The starting design is a nanobody that sits against a largely helical face of its target, the VapC9 PIN-like domain-containing protein.

Target: MTSPTQVALDTSALMMPVELDVRLFDELDRVLDGYELMAPQAVIEELRRLSEKGGCEGTAANVGHDLATERCLVVDTDASYADDALVELAREGVVDYVVTNDRPLGDRVLEARVPVIALRGRNKLAITQP

Starting design: QVQLQESGGGLVQAGGSLRLSCAASGQTESISYSGWFRQAPGKEREFVALISMSTGNTYYADSVQGRFTISRDNAETTVYLQMNSLKPEDTAVYYCAAIVFGEVSPSHLYIYWGQGTQVTVSS

Backbone model:
């Protein structure tokens, strides 16, 4: 039995369902066959800080934090900033995909030879190969 | 699976009040958050208010903070939005939403939507 596909989520991906009304997991199911979710501790901490803000951003971060802490494998990294932590996981070969809508982060992940899953258009995800 | 039915929309004068209700049926014990979004003509759907079903914590868009109150009944199957001090800018279709975390690996987050109820605030 092969190990499941490992998918790391950045902060923006975890907030996407509430902020953008994106069916993140229906879309992941559409583009991938079986996967497990991963989030760096640095992403969890960023979500926690954002969840203390008001408005839609704070609310989306709170829901994203609950999703990450309850449903993702939370992993430690040497890097303390969320973007750097995701790039670290990509460089170490720990993850098979990174989900992010941040173009600069996506470019760094592709440079590490890991595909990026991002929003294309209003509500669909697409894979970009390195 | 969850079904949502909104009620309580209508026409109201600026400064007035309305109370929206959202009745949930189906697998309601799986709902993690309940709340409201709205969509004005020609605009994207926007967040209004959310309540955590596990903690009771409430969250509001900045534009409605202090004027709108989200709450739930004792059975936790109906969620209310009390809208006070209404402004013409609050005119929209209001949608009830339920956020459910799936239990199957990998974890899923699903948002179920009601069909919407019109709120019109005249000046």
């Amino acid at each position: 039995m092969t190990s499941p596909t490992q998918v790391a989520l950045d902060t923006s991906a975890l907030m996407m369902p509430v902020e953008l009304d994106v069916r993140l997991f229906d879309e992941l199911d559409r583009v991938l066959d079986g996967y497990e979710l991963m989030a760096p501790q640095a992403v969890i901490e960023e979500l926690r800080r954002l969840s203390e803000k008001g408005g839609c951003e704070g609310t989306a971060a709170n829901v994203g934090h609950d999703l990450a802490t309850e449903r993702c494998l939370v992993v430690d990294t040497d890097a303390s900033y969320a973007d750097d932590a995701l790039v670290e996981l990509a460089r170490e070969g720990v993850v098979d995909y990174v989900v992010t809508n941040d173009r600069p982060l996506g470019d760094r992940v592709l440079e590490a030879r890991v595909p990026v899953i991002a929003l294309r258009g209003r509500n669909k995800l697409a894979i970009t190969q390195p | 699976q969850v079904q949502l039915q909104e009620s309580g929309g209508g026409l109201v004068q600026a400064g007035g009040s309305l109370r929206l209700s959202c009745a949930a049926s189906g697998q309601t014990e799986s709902i993690s958050y309940s709340g409201w979004f709205r969509q004005a003509p020609g605009k994207e759907r926007e967040f209004v208010a959310l309540i955590s079903m596990s903690t009771g914590n409430t969250y509001y868009a900045d534009s409605v903070q202090g004027r709108f109150t989200i709450s739930r009944d004792n059975a936790e199957t109906t969620v209310y939005l009390q809208m006070n001090s209404l402004k013409p800018e609050d005119t929209a279709v209001y949608y009830c939403a339920a956020i459910v975390f799936g239990e199957v690996s990998p974890s899923h987050l699903y948002i179920y939507w009601g069909q919407g109820t019109q709120v019109t605030v005249s000046s």

Numbering runs sequentially along each chain, without an antibody scheme. The binder's Y33, Y59 and F101 line the target helix running through T59, N62, V63, D66, L67, E70 and R71. Binder L109 covers a hydrophobic target patch of P17, F25 and L67. From the framework, F47 rests on target C56 and T59, and R45 pairs with target D21. All structures and binding effects here are model predictions, and experiments might show something different. Each trial modifies the reference, meaning the best design so far.

Q: What does the substitution S52K in CDR2 do?

A: It is far superior by the score and enters the reference. Serine has no lasting target contact, whereas the longer, positively charged lysine forms a salt bridge with target D66, the likely source of the gain.

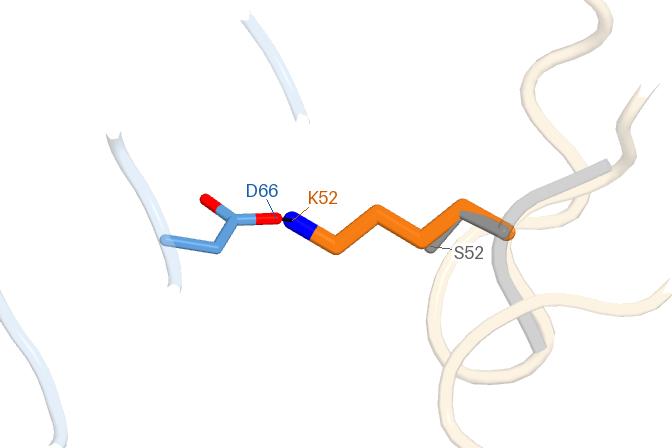
S52K beside target D66, with the old side chain gray, the new one orange and the target blue. The close-ups each come from a single predicted structure, whose polar contacts are dashed; the discussion ignores those that don't recur across predictions.

Q: How does Y33G in CDR1 fare?

A: The substitution is predicted to be very harmful and is dropped. Tyrosine lies against target V63 and hydrogen-bonds to D66. Glycine has no side chain for either job, and the binder can no longer be placed reliably.

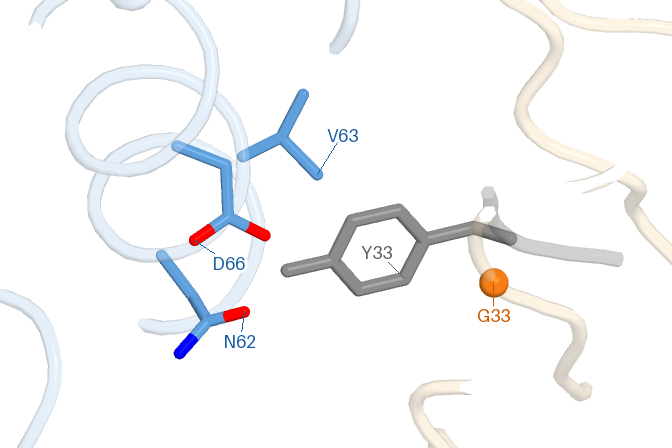
Y33G with target N62, V63 and D66.

Q: What about Y33F?

A: This too is far inferior by the score, so Y33 stays. Phenylalanine keeps the ring but lacks the hydroxyl that bonds to target D66. No dependable pose emerges, suggesting that the ring alone is insufficient.

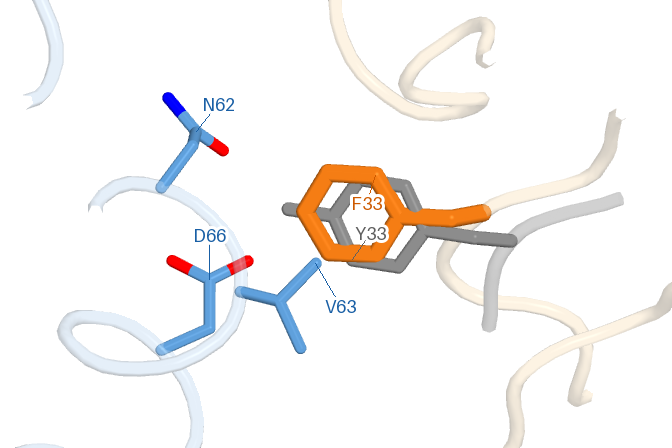
Y33F with target N62, V63 and D66.

Q: What follows from F101V in CDR3?

A: It is predicted to be very harmful and is not kept. The phenylalanine ring spans target V63, D66, L67 and E70, while its backbone bonds to R71. With valine the binder's placement becomes uncertain, perhaps because so short a side chain covers too little of the helix.

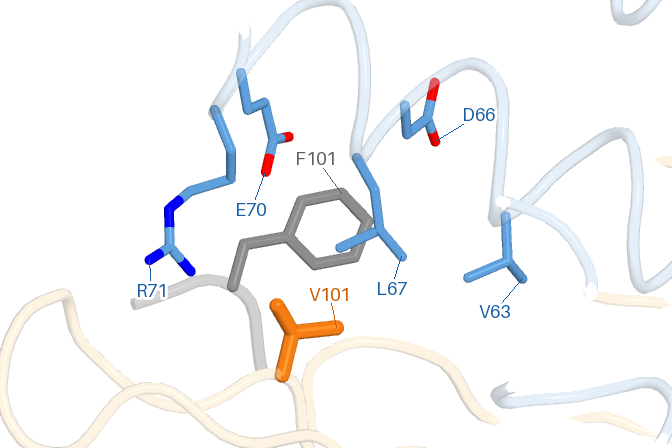
F101V with target V63, D66, L67, E70 and R71.

Q: How does G102R, next along the loop, compare?

A: It is superior by the score and joins K52 in the reference. Both glycine and arginine make a backbone hydrogen bond to target R71, so the contacts do not explain the gain. A positive charge may suit this acidic helix.

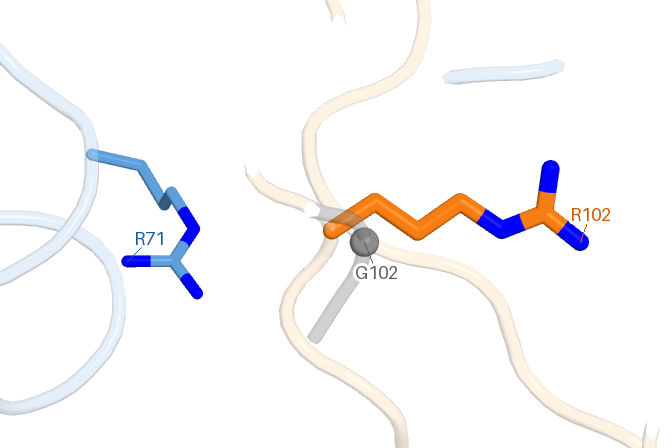
G102R with target R71.

Q: What is the effect of Y110L in CDR3?

A: By the score it is inferior, and Y110 remains. Tyrosine only grazes target R23 and D26, and leucine grazes just D26. Binder S107 gains contact with target R71, so the contacts offer no clear cause for the decline.

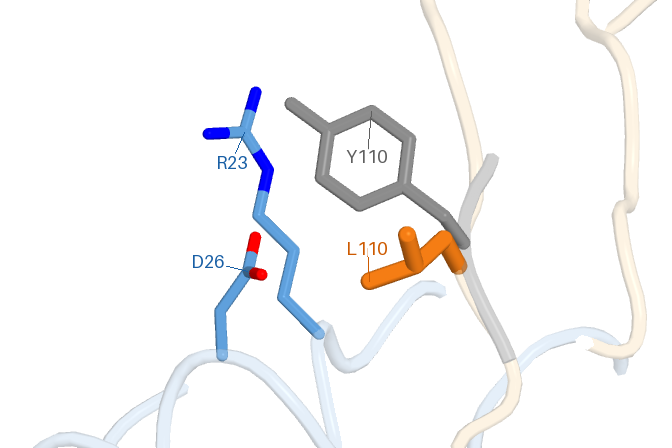
Y110L with target R23 and D26.

Q: What happens with Y59D/F101Q, in CDR2 and CDR3?

A: The pair is predicted to be very harmful and is discarded. Binder Y59 lies on target T59 and N62, with F101 farther along the same helix. Replacing both rings with smaller polar groups leaves no trustworthy pose. Lost packing is a plausible cause, but neither substitution can be singled out.

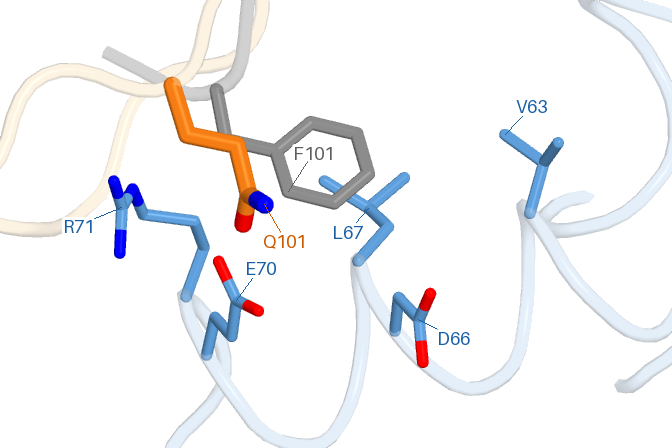
F101Q, with the variant overlaid on the earlier design's pose, near target V63, D66, L67, E70 and R71.

Q: Where does V100F in CDR3 leave the design?

A: It is inferior by the score, so V100 stays. Neither residue touches the target steadily, which leaves the result unexplained, although the bulkier ring might disturb the loop.

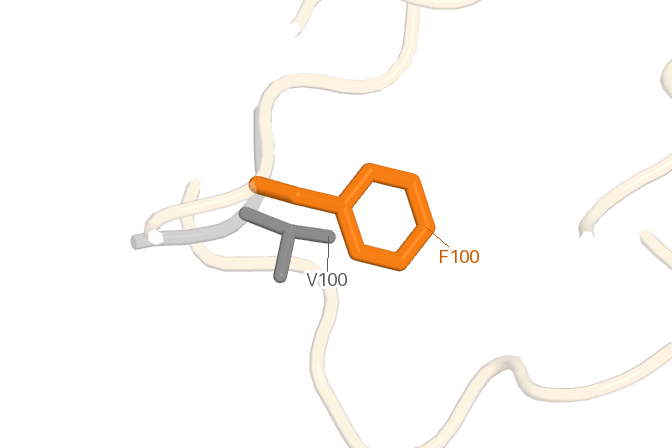
V100F, with no target residue close enough to draw.

Q: How does F101I fare?

A: This substitution is predicted to be harmful and is set aside. Isoleucine retains packing against target L67 and E70 and the backbone bond to R71, but gives up V63 and D66. The smaller footprint probably outweighs a new contact between binder F47 and target G55.

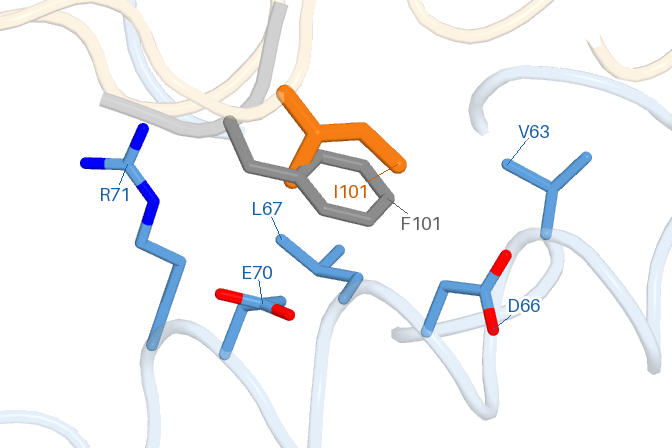
F101I with target V63, D66, L67, E70 and R71.

Q: What does Y33F do now that the reference carries R102?

A: Again it is far inferior by the score and is dropped. The pose is once more unreliable, supporting the inference that the hydroxyl's bond to target D66 helps seat the binder.

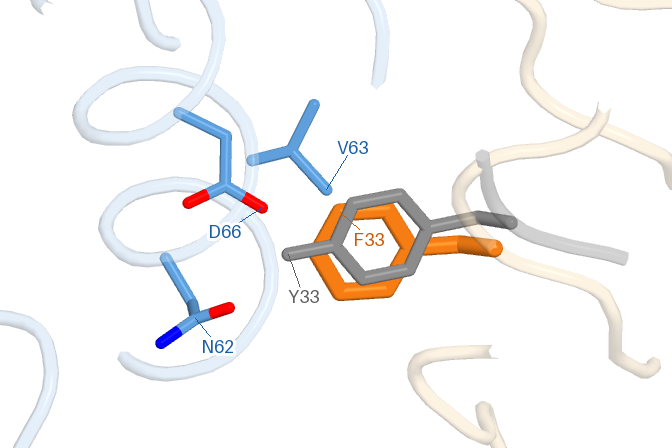
Y33F with target N62, V63 and D66.

Q: What comes of K52N?

A: It is predicted to be very harmful, and K52 is retained. Shorter and neutral, asparagine only brushes target D66. Binder Y60 and S107 pick up contacts with target G55 and R71, but these apparently cannot replace the salt bridge.

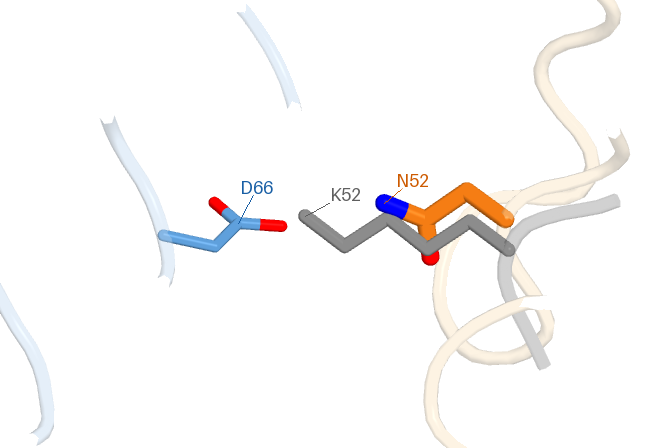
K52N with target D66.

Q: How does the CDR3 pair F101I/L109E compare?

A: It is superior by the score, and both substitutions enter the reference. Binder I101 lies against target D66, L67 and E70. Position 109 leaves the hydrophobic patch to form a salt bridge with target R23, despite the like charge of nearby D26.

The loop's other contacts shift too. Binder V100 takes over from R102 in bonding to target R71, R102 meets target E70, and binder H108 trades packing on target F25 for a hydrogen bond to D29. Since F101I alone is inferior against the same reference, L109E accounts for the gain, at least alongside I101.

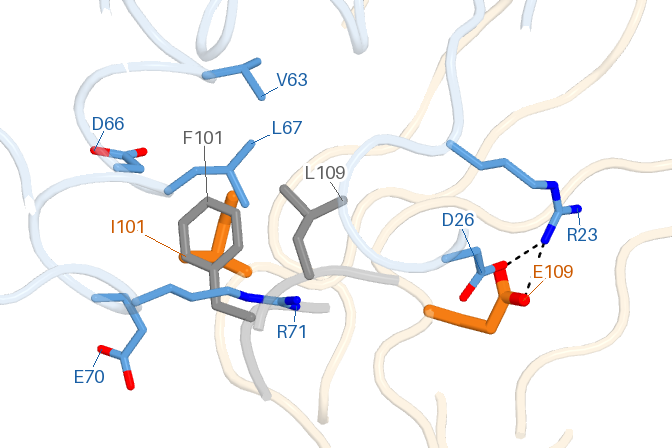
F101I/L109E with target R23, D26, V63, D66, L67, E70 and R71.

Q: What does L50W in CDR2 do?

A: The variant is far inferior by the score, so L50 stays. Both residues touch target T59, but binder F47 loses target V18 and T59, and binder E44 loses target R122. Despite new contacts with target G55 and N62, the large indole seems to displace the neighbouring framework.

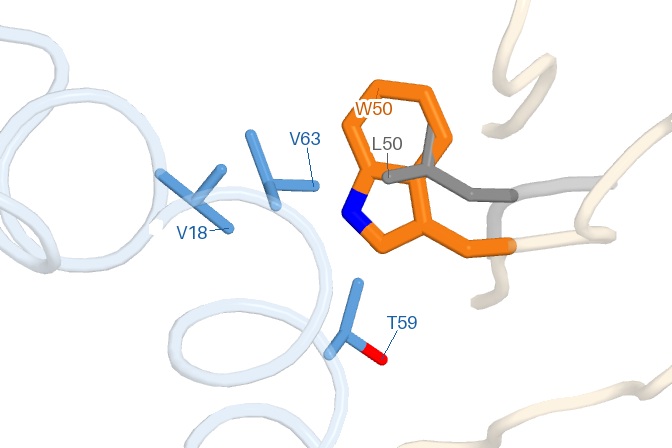
L50W with target V18, T59 and V63.

Q: What is the effect of Y110L on the present reference?

A: This time it is predicted to be helpful and is carried forward. After F101I/L109E, Y110 sits against target P17, R23 and F25 and bonds to the backbone of V22. Leucine instead covers target P17, F25 and L67, the patch that binder L109 has vacated, and binder I111 gains contact with P17. The reversal probably arises because position 110 now faces a nonpolar surface that suits leucine.

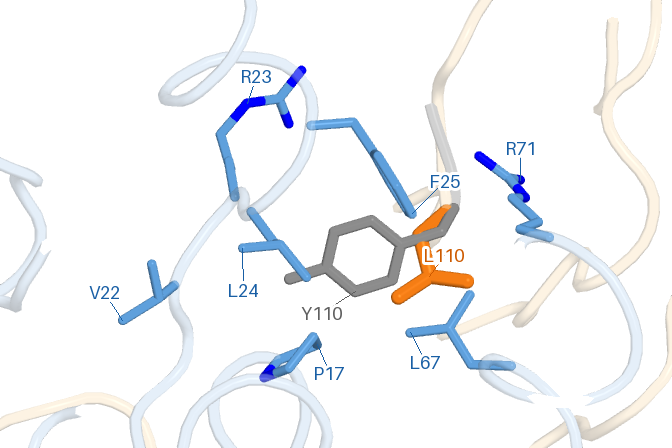
Y110L with target P17, V22, R23, L24, F25, L67 and R71.

Q: How does I101Y fare?

A: By the score it is far inferior, and I101 remains. Tyrosine adds packing and a hydrogen bond at target V63. However, the backbones of binder residues 100 and 101 lose their bonds to target R71, binder Y33 loses its bond to target N62, and R102 leaves target E70. The longer side chain seems to fit only at its neighbours' expense.

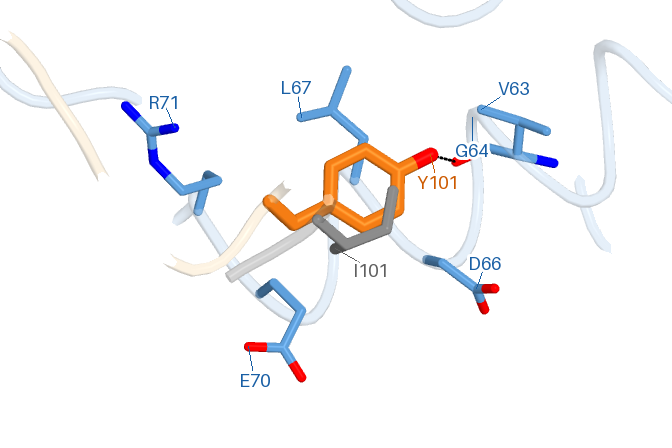
I101Y with target V63, G64, D66, L67, E70 and R71.

Q: What follows from H108W in CDR3?

A: It is predicted to be harmless but about level with the reference, which keeps H108. Histidine touches target F25 and bonds through its backbone to R71. Tryptophan leans on R71 instead, and binder V100 loses its bond to that residue. The gains and losses may roughly cancel.

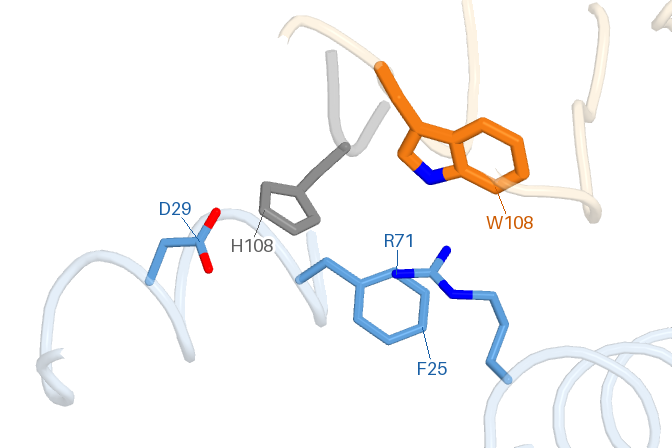
H108W with target F25, D29 and R71.

The best design overall carries S52K/F101I/G102R/L109E/Y110L. It is far superior to the start by the score, and its interface is confidently predicted.

Final design: QVQLQESGGGLVQAGGSLRLSCAASGQTESISYSGWFRQAPGKEREFVALIKMSTGNTYYADSVQGRFTISRDNAETTVYLQMNSLKPEDTAVYYCAAIVIREVSPSHELIYWGQGTQVTVSS

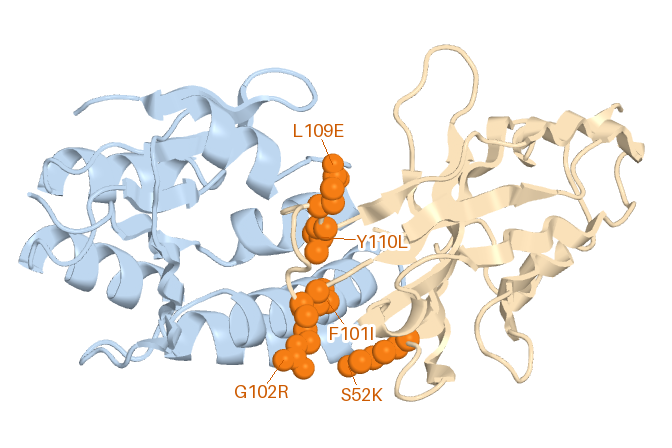
The final complex, with the target pale blue, the binder pale orange and side chains that differ from the start as orange spheres.

The predictions favor a binder that engages target D66 with both a lysine at 52 and a tyrosine hydroxyl at 33. Along the same helix they favor a hydrophobic side chain at binder position 101, isoleucine when paired with E109, and an arginine at 102, which finally forms a salt bridge with target E70. The CDR3 backbone should stay within bonding reach of target R71. The target's P17, F25 and L67 patch suits a leucine, best supplied from 110 once E109 pairs with target R23. Binder Y59 and F47 add packing, while framework E44 and R45 pair with target R122 and D21.

The predictions disfavor removing the hydroxyl at binder position 33 or the charge at 52, placing valine or tyrosine at 101, and adding bulky rings at 50 or 100. They also favor retesting a substitution once its neighbours change, since it may then face a different part of the target.